# A nanobody against a bacterial flavodoxin-like domain-containing protein

The target is a flavodoxin-like domain-containing protein from Bacteria, and the sequence shown may be one domain of it.

Target sequence: MNKVNIVYYTFTGNTLRMVKAFEKGLQEAGVPFKSYSVVELKNDDEAFDCEILALASPANQTEAIEKEYFQPFMKRNAERFKDKKIYLFGTFGWGTGLYMSHWIKEVEELGAKIVELPMACKGSPNSETKEKLQEIAKKIATM

Starting nanobody, numbered sequentially along the chain: QVQLVESGGGLVQPGRSLRLSCAASGYNFAILDYAWYRQAPGKQRELVASIDPYGSTKYADSVKGRFTISRDNGKNTVYLQMNSLKPEDTAVYYCNVWKGRYWGQGTQVTVSS

Computed backbone of the complex, before any changes:
């Protein structure tokens, strides 16, 4: 069983809805987890105190993660991602989700180990997307 | 669940063409790279061609100018157009997504008189 922490940003609530679905999967798997809003996070060490770190950011425009809080979080913790097991998810409003393509490349260049296919959802997650996130969370918790 | 299904292989004479297809399902593949690999008997699997989400391509030197990779994100499909086929192109061809994490079953291409 893996301890899983979540660091997230949400603007319209769509990413938070994905986080809630992911948390439900962790709860059903019975693993310890804690979620941190990157906006309110005071001590990055607490967020990284996990076996698997889930990261949830909406797109900033079409090609990047959220600019004000999440990009600085990634930069100041860059060396912590080497060999770190992570999962990526989030929402986008426009385009095809290419921000996730860029984010995947960035974290791989930092040496992170992405444990499952990232989830990029256009707009609000529907019931199918929420169910997939719950199943991914259970898989991650027990891998 | 992710599925990749290749088709279009077969037996052809040298100098002929084949078009391979890989139908993908179960994920938003528009955000990922596709690749074609091949494996001849007794050899390691080798990269033939790759295409990123922006349409940028890479090719093995042995196929450059003869093979063309393309993608149709509306159909969740990647293609390999193989022209001027040679006996050394004989192999099982595999569709791949995400750096060797997801593979199709393979389709046999045999180039022989």
């Amino acid at each position: 069983m893996n301890k899983v922490n979540i660091v997230y940003y949400t603007f319209t609530g769509n990413t938070l809805r994905m986080v809630k679905a992911f948390e439900k999967g962790l709860q059903e798997a019975g693993v310890p987890f804690k979620s941190y809003s990157v906006v309110e996070l005071k001590n990055d060490d607490e967020a990284f105190d996990c076996e698997i770190l889930a990261l949830a950011s909406p797109a900033n425009q079409t090609e990047a993660i959220e600019k004000e809080y999440f990009q600085p979080f990634m930069k100041r913790n860059a060396e912590r991602f080497k060999d770190k097991k992570i999962y990526l998810f989030g929402t986008f409003g426009w385009g095809t989700g290419l921000y996730m393509s860029h984010w995947i490349k960035e974290v791989e260049e930092l040496g992170a180990k992405i444990v499952e296919l990232p989830m990029a959802c256009k707009g609000s997650p529907n019931s199918e997307t929420k169910e997939k996130l719950q199943e991914i969370a259970k898989k991650i918790a027990t891998m | 669940q992710v599925q990749l299904v290749e088709s279009g292989g077969g037996l052809v004479q040298p100098g002929r063409s084949l078009r391979l297809s890989c139908a993908a399902s179960g994920y938003n593949f528009a955000i990922l790279d596709y690749a074609w690999y091949r494996q001849a008997p007794g050899k390691q699997r080798e990269l033939v061609a790759s295409i990123d989400p922006y349409g940028s391509t890479k090719y093995a030197d042995s196929v450059k100018g003869r093979f063309t990779i393309s993608r149709d994100n509306g159909k969740n499909t990647v293609y390999l157009q193989m022209n001027s086929l040679k006996p050394e192109d004989t192999a099982v061809y595999y569709c791949n997504v995400w750096k060797g994490r997801y593979w199709g079953q393979g389709t046999q291409v045999t180039v022989s008189s």

The structures here are computed models, and every comparison of binding rests on predicted interface quality, not on a measured affinity.

## Y102K

Y102 sits in CDR3 of the nanobody, where its ring rests against L117 of the target. The mutation Y102K replaces that ring with a flexible, positively charged chain. For this variant, the predicted affinity for the target is lower than that of the reference, here the starting design, which stays in place. K102 still reaches L117, but its charge now lies near the target's K139. Repulsion between the two positive charges is a likely reason. Y27 of the binder also loses its contacts with the target's P118.

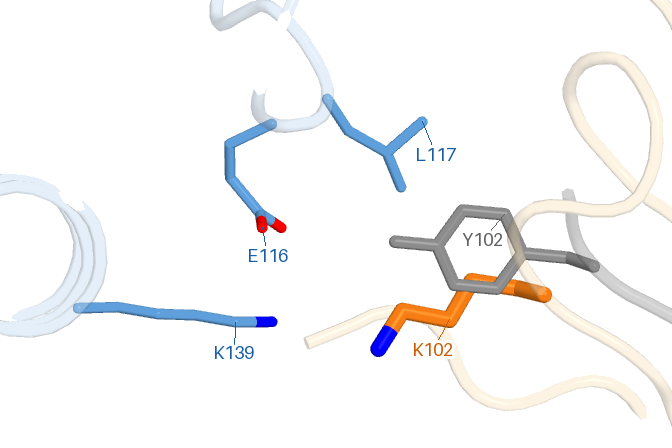
Close-up of Y102K, with the old side chain in gray, the new one in orange and target residues E116, L117 and K139 in blue. Throughout, dashed lines are the polar contacts of just the one model drawn; the text goes by what most predictions agree on, which may be fewer bonds.

## Y27M

Y27, in CDR1, packs against L117 and P118 of the target and hydrogen-bonds to the backbone of P118. Y27M exchanges the aromatic ring and its hydroxyl for a slimmer, flexible, nonpolar chain. With Y27M, the binder is expected to bind about as tightly as the reference, which is unchanged. M27 itself keeps only a marginal contact with L117. Elsewhere, though, N28 gains a hydrogen bond to the backbone of A120, L32 reaches L117 and W98 reaches I104, while R101 loses its bond to the backbone of I114. The new contacts may offset those lost.

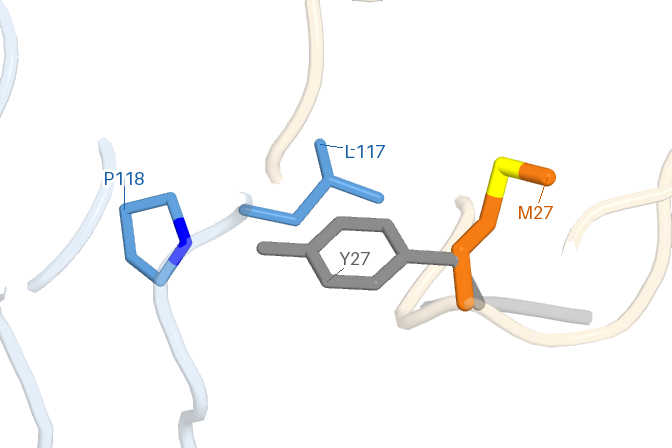
Close-up of Y27M beside target residues L117 and P118.

## W98I

W98, in CDR3, lies across I114, E116, L117 and P118 of the target. W98I keeps a nonpolar side chain but makes it much smaller and removes the aromatic rings. Introducing W98I into the binder is predicted to lower its affinity for the target by a large margin, so the reference stays. The model no longer settles on a reliable placement for the binder, which leaves no contacts to interpret. Isoleucine is probably too small to cover the surface that tryptophan fills.

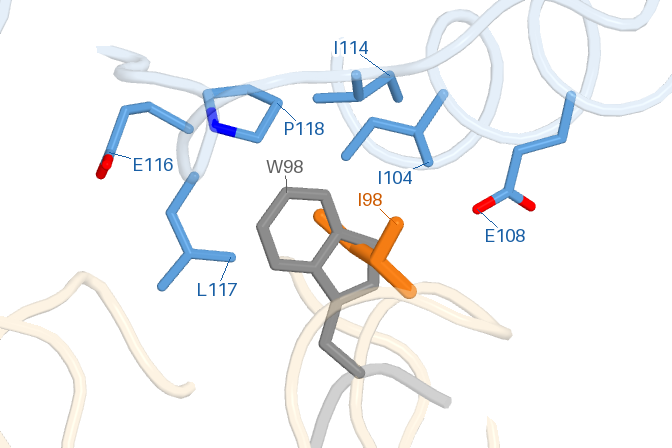
Close-up of W98I, with target residues I104, E108, I114, E116, L117 and P118.

## Y54E

Y54, in CDR2, packs against L98 and H102 on a target helix and hydrogen-bonds to H102. Y54E puts a shorter, negatively charged side chain there. In the model, the mutation seems not to matter for binding, and the reference is kept. E54 still touches L98 and still hydrogen-bonds to H102, though it no longer packs against that histidine. The retained polar contact plausibly makes up for the missing ring.

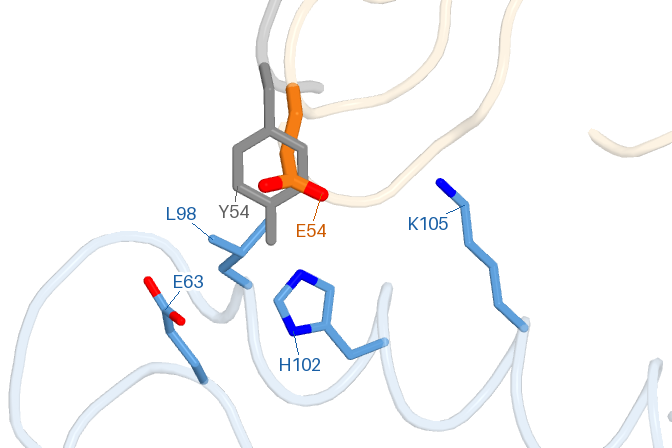
Close-up of Y54E, with target residues E63, L98, H102 and K105.

## Y54W

The same CDR2 position, again starting from Y54 with its contacts to L98 and H102, now receives a larger aromatic side chain. Against the reference, Y54W likely wins on binding, and this variant becomes the new reference. W54 gives up the hydrogen bond to H102 but packs against L98, S101, H102 and K105, so its broader surface is a plausible source of the gain. In the same model, L32 reaches L117 and Y102 hydrogen-bonds to E116, while Y27 loses P118 and R101 loses its bond to the backbone of I114.

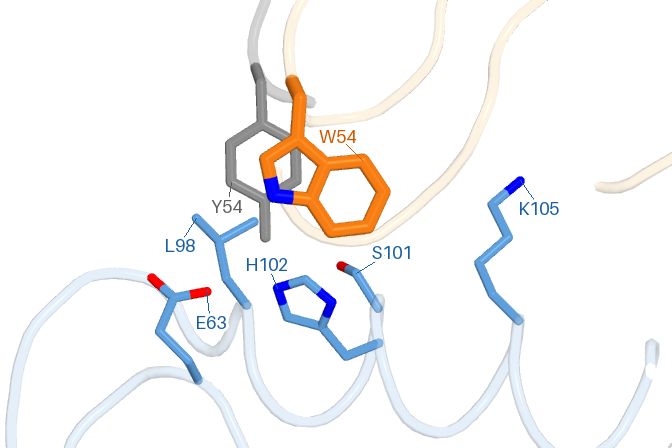
Close-up of Y54W, with target residues E63, L98, S101, H102 and K105.

## I31W with R101K

This variant changes two loops. I31, in CDR1, packs against G97 and M100 of the target, and its own backbone hydrogen-bonds to S101. R101, in CDR3, hydrogen-bonds to the backbone of V115 and forms a salt bridge with E116, although K139 lies nearby with the same charge. I31W brings in a large aromatic group; R101K keeps the positive charge on a different head group.

The model says the pair weakens the interface with the target, and the reference remains the Y54W design. W31 gains contacts, including M119, A120 and hydrogen bonds to the backbones of T96 and G97. K101, however, loses the salt bridge and only grazes V115, while L32 loses L117 and W54 loses L98. Those losses may outweigh the gains, but the two mutations are not separated here.

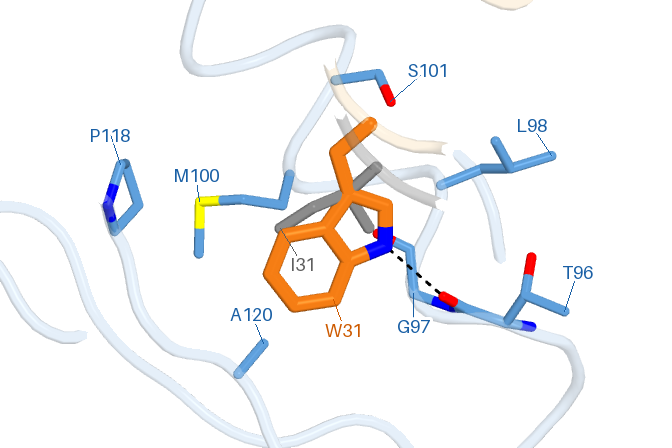
Close-up of I31W, with target residues T96, G97, L98, M100, S101, P118 and A120.

## N28P with W54E

N28, in CDR1, hydrogen-bonds to the backbone of T96, and W54 covers L98, S101, H102 and K105. N28P removes a polar side chain, while W54E trades the broad aromatic surface for a small charged group. The predicted affinity for the target is much lower than that of the reference, which is retained. P28 has only a slight contact with A120. E54 keeps L98 and hydrogen-bonds to H102, and I31 loses its backbone bond to S101. Lost polar and aromatic contacts fit the result, but the pair does not show which mutation matters more.

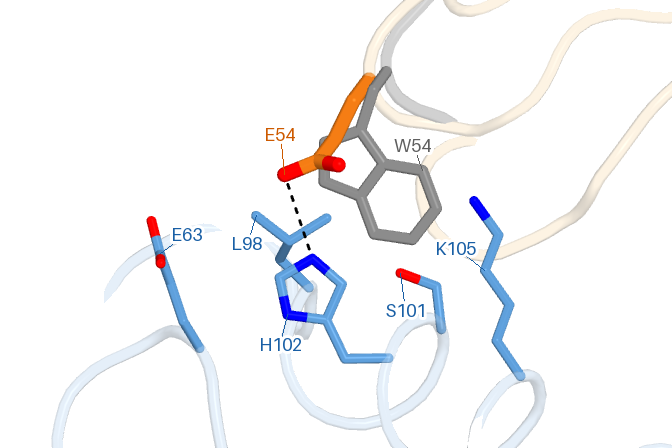
Close-up of W54E, with target residues E63, L98, S101, H102 and K105.

## Y27R

In the current reference, Y27 touches only L117. Y27R gives this CDR1 position a long, positively charged side chain. With Y27R, the binder is expected to bind about as tightly as before, and the reference does not change. R27 packs against L117 and M119 and hydrogen-bonds to the backbone of L117. W98 gains a hydrogen bond to E108, but Y102 loses its contacts with E116 and L117, and R101 shifts its backbone bond from V115 to I114. Gains and losses appear roughly balanced.

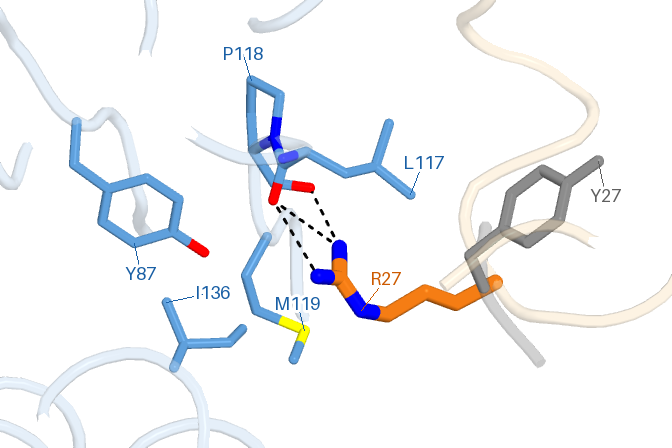
Close-up of Y27R, with target residues Y87, L117, P118, M119 and I136.

## P53L with Y102K

P53, in CDR2, packs against S101. Y102, in CDR3, packs against L117 and hydrogen-bonds to E116. P53L replaces a rigid ring with a flexible nonpolar chain, and Y102K again swaps an aromatic group for a positive charge. Introducing the pair is predicted to lower affinity for the target by a wide margin, so the reference holds. The model gives no dependable placement of the binder, and the contacts therefore cannot explain the drop or divide it between the two mutations.

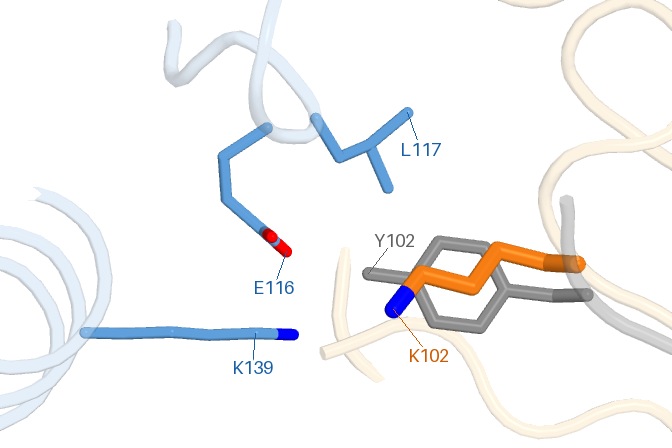
Close-up of Y102K, with target residues E116, L117 and K139.

## Y102F

Here Y102, with the same contacts to L117 and E116, loses only its hydroxyl. Y102F seems not to matter for predicted binding, and the reference carries on. F102 still packs against L117 but cannot make the hydrogen bond to E116. Y27 regains its contacts with P118, while L32 loses L117. The aromatic ring may therefore matter more here than the hydroxyl.

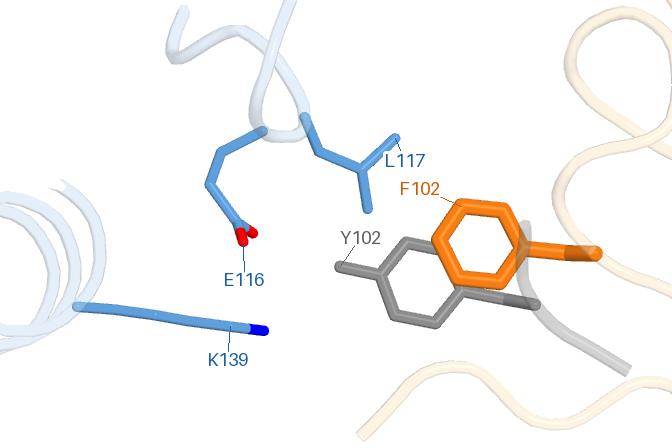
Close-up of Y102F, with target residues E116, L117 and K139.

## Y27M with L32F

Both mutations lie in CDR1, and both original side chains pack against L117. Y27M introduces a flexible nonpolar chain, and L32F introduces an aromatic ring. Against the reference, the pair likely wins on binding, and it becomes the new reference. M27 makes only a glancing contact with L117, whereas F32 packs against I104, L117 and P118. W54 loses L98. The added aromatic packing is a reasonable explanation, although L32F is not tested alone.

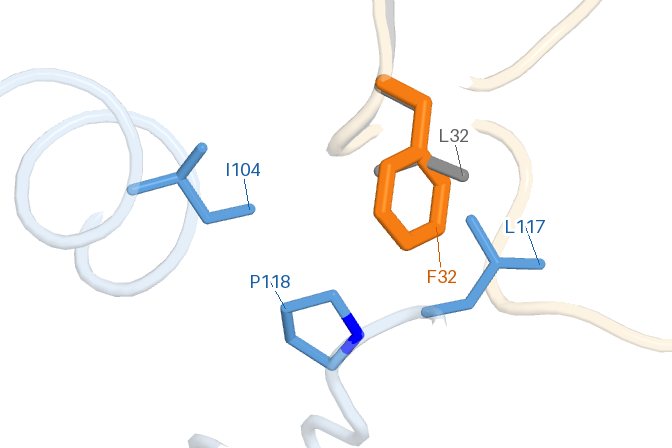
Close-up of L32F, with target residues I104, L117 and P118.

## N28Y

In this reference, N28 hydrogen-bonds to the backbones of T96 and A120. N28Y adds a large aromatic ring while keeping a polar group. The model says N28Y strengthens the interface with the target, and this variant is the new reference. Y28 packs against F92, T96 and A120 and retains the bond to the backbone of T96. M27 now packs against L117 and W54 regains L98, while A30 loses T96 and W98 loses E116. Combining aromatic packing with a hydrogen bond probably suits this spot.

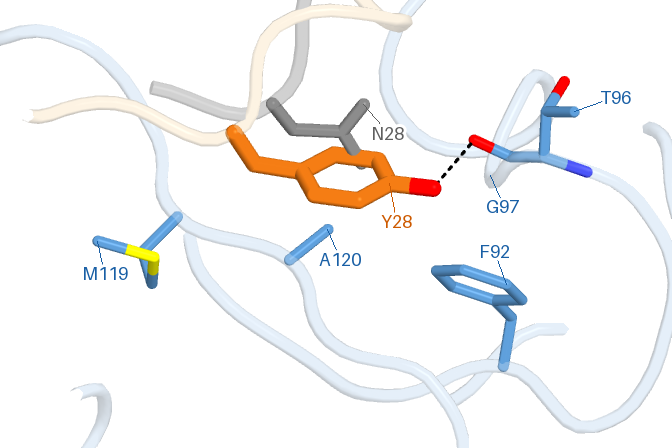
Close-up of N28Y, with target residues F92, T96, G97, M119 and A120.

## Y28D with I31L

Y28 has the contacts just described, and I31 packs against G97 and M100 while its backbone bonds to S101. Y28D substitutes a small, negatively charged group for the ring; I31L is a subtle change of nonpolar shape. The predicted affinity for the target is lower, and the reference stands. D28 keeps only a hydrogen bond, now to the backbone of A120. L31 retains its earlier contacts and adds A120. The lost ring at position 28 is the more visible change, but the pair cannot prove it is the cause.

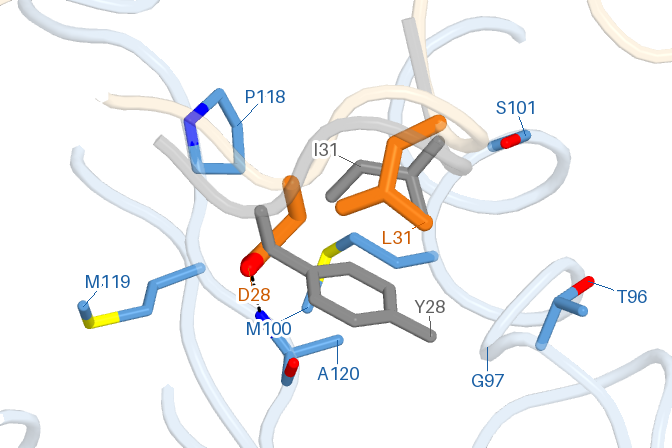
Close-up of Y28D and I31L, with target residues T96, G97, M100, S101, P118, M119 and A120.

## A30F

A30, in CDR1, is small and only skims T96. A30F places a large nonpolar ring there. With A30F, the binder is expected to bind less tightly, and the reference is kept. F30 packs more fully against T96, so the contacts do not explain the decline.

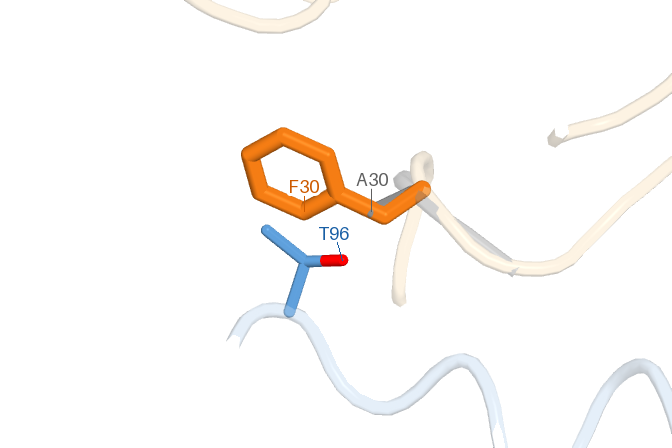
Close-up of A30F beside target residue T96.

## W98Q

W98 now packs against I104, I114, L117 and P118. W98Q replaces its aromatic surface with a smaller polar chain. Introducing W98Q is predicted to lower affinity for the target greatly, and the reference remains. The binder is modelled in a different pose, with Q98 against T96 instead. A polar side chain is probably a poor match for the nonpolar patch that W98 covered.

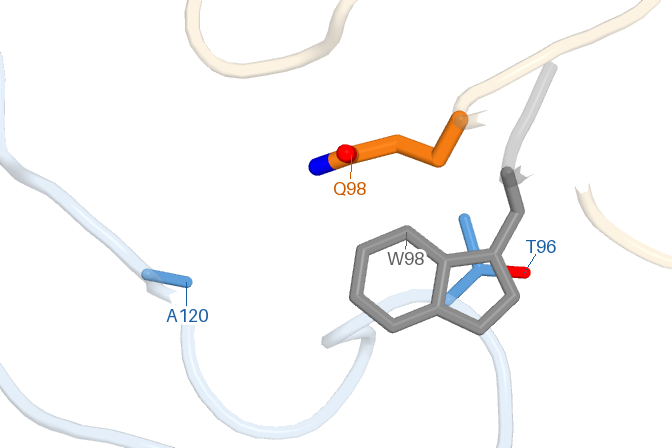
Close-up of W98Q with the old binder laid onto the new pose, showing target residues T96 and A120.

## F32Y

F32 packs against I104, L117 and P118. F32Y keeps the ring and adds a hydroxyl. The mutation seems to hurt predicted binding, so the reference is unchanged. Y32 hydrogen-bonds to the backbone of P118 but packs only against L117. M27 also loses L117, and Y28 loses A120. The new polar contact apparently does not repay the lost nonpolar packing.

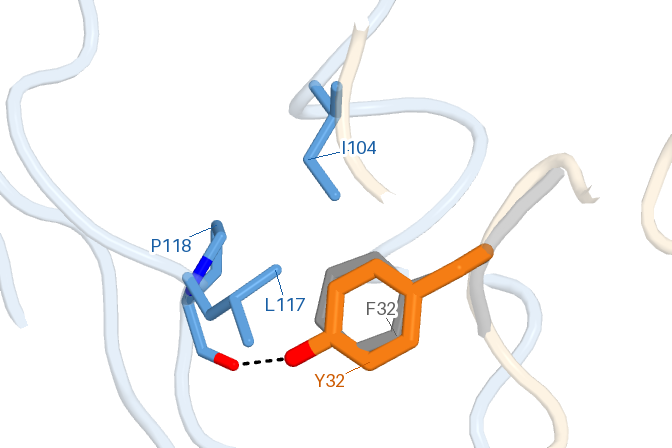
Close-up of F32Y, with target residues I104, L117 and P118.

## P53L

P53 packs against S101, next to W54 in CDR2. This time P53L is made alone. Against the reference, P53L likely loses on binding by a wide margin, and the reference is retained. L53 still touches S101, but W54 loses S101 and K105, and Y102 loses a hydrogen bond to K139. Replacing rigid proline with flexible leucine may disturb the loop that supports W54.

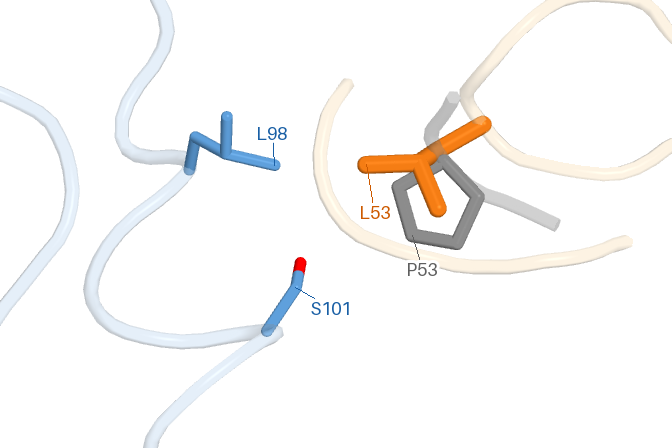
Close-up of P53L, with target residues L98 and S101.

## The final design

The best design overall is the N28Y variant, which carries Y27M, N28Y, L32F and Y54W together. Its predicted binding is far better than that of the starting nanobody, and its interface is modelled with confidence.

Final nanobody sequence: QVQLVESGGGLVQPGRSLRLSCAASGMYFAIFDYAWYRQAPGKQRELVASIDPWGSTKYADSVKGRFTISRDNGKNTVYLQMNSLKPEDTAVYYCNVWKGRYWGQGTQVTVSS

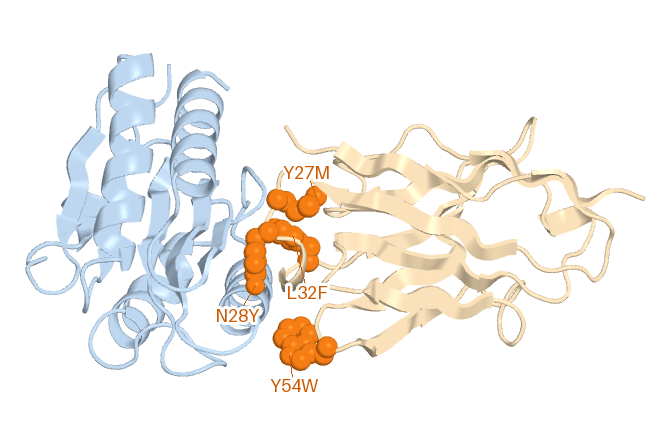
The whole final complex, with the target in pale blue, the binder in pale orange and the side chains that differ from the start as orange spheres.

## What this target wants from a binder

The predictions favor broad aromatic side chains on the target's nonpolar surface. Position 98 is the clearest case: tryptophan covers I104, I114, L117 and P118, and neither a smaller nonpolar residue nor a polar one replaces it. At position 32, phenylalanine suits the neighboring surface of I104, L117 and P118 better than tyrosine, though its advantage over leucine is seen only alongside Y27M.

At position 54, tryptophan is favored over tyrosine because it likely spreads across L98, S101, H102 and K105; glutamate merely matches tyrosine. Position 28 favors tyrosine, which packs against F92, T96 and A120 while bonding to the backbone of T96. Proline and aspartate there appear only in weaker pairs, so their individual costs are uncertain.

Some positions call for restraint. Proline is strongly preferred over leucine at 53, and alanine over phenylalanine at 30. Position 102 wants an aromatic ring against L117, with or without a hydroxyl, and lysine is best avoided near K139. Position 27 is tolerant: methionine and arginine each roughly match tyrosine when tested alone. I31 and R101 are sensible to keep, but their replacements were tried only in pairs, so that advice is provisional.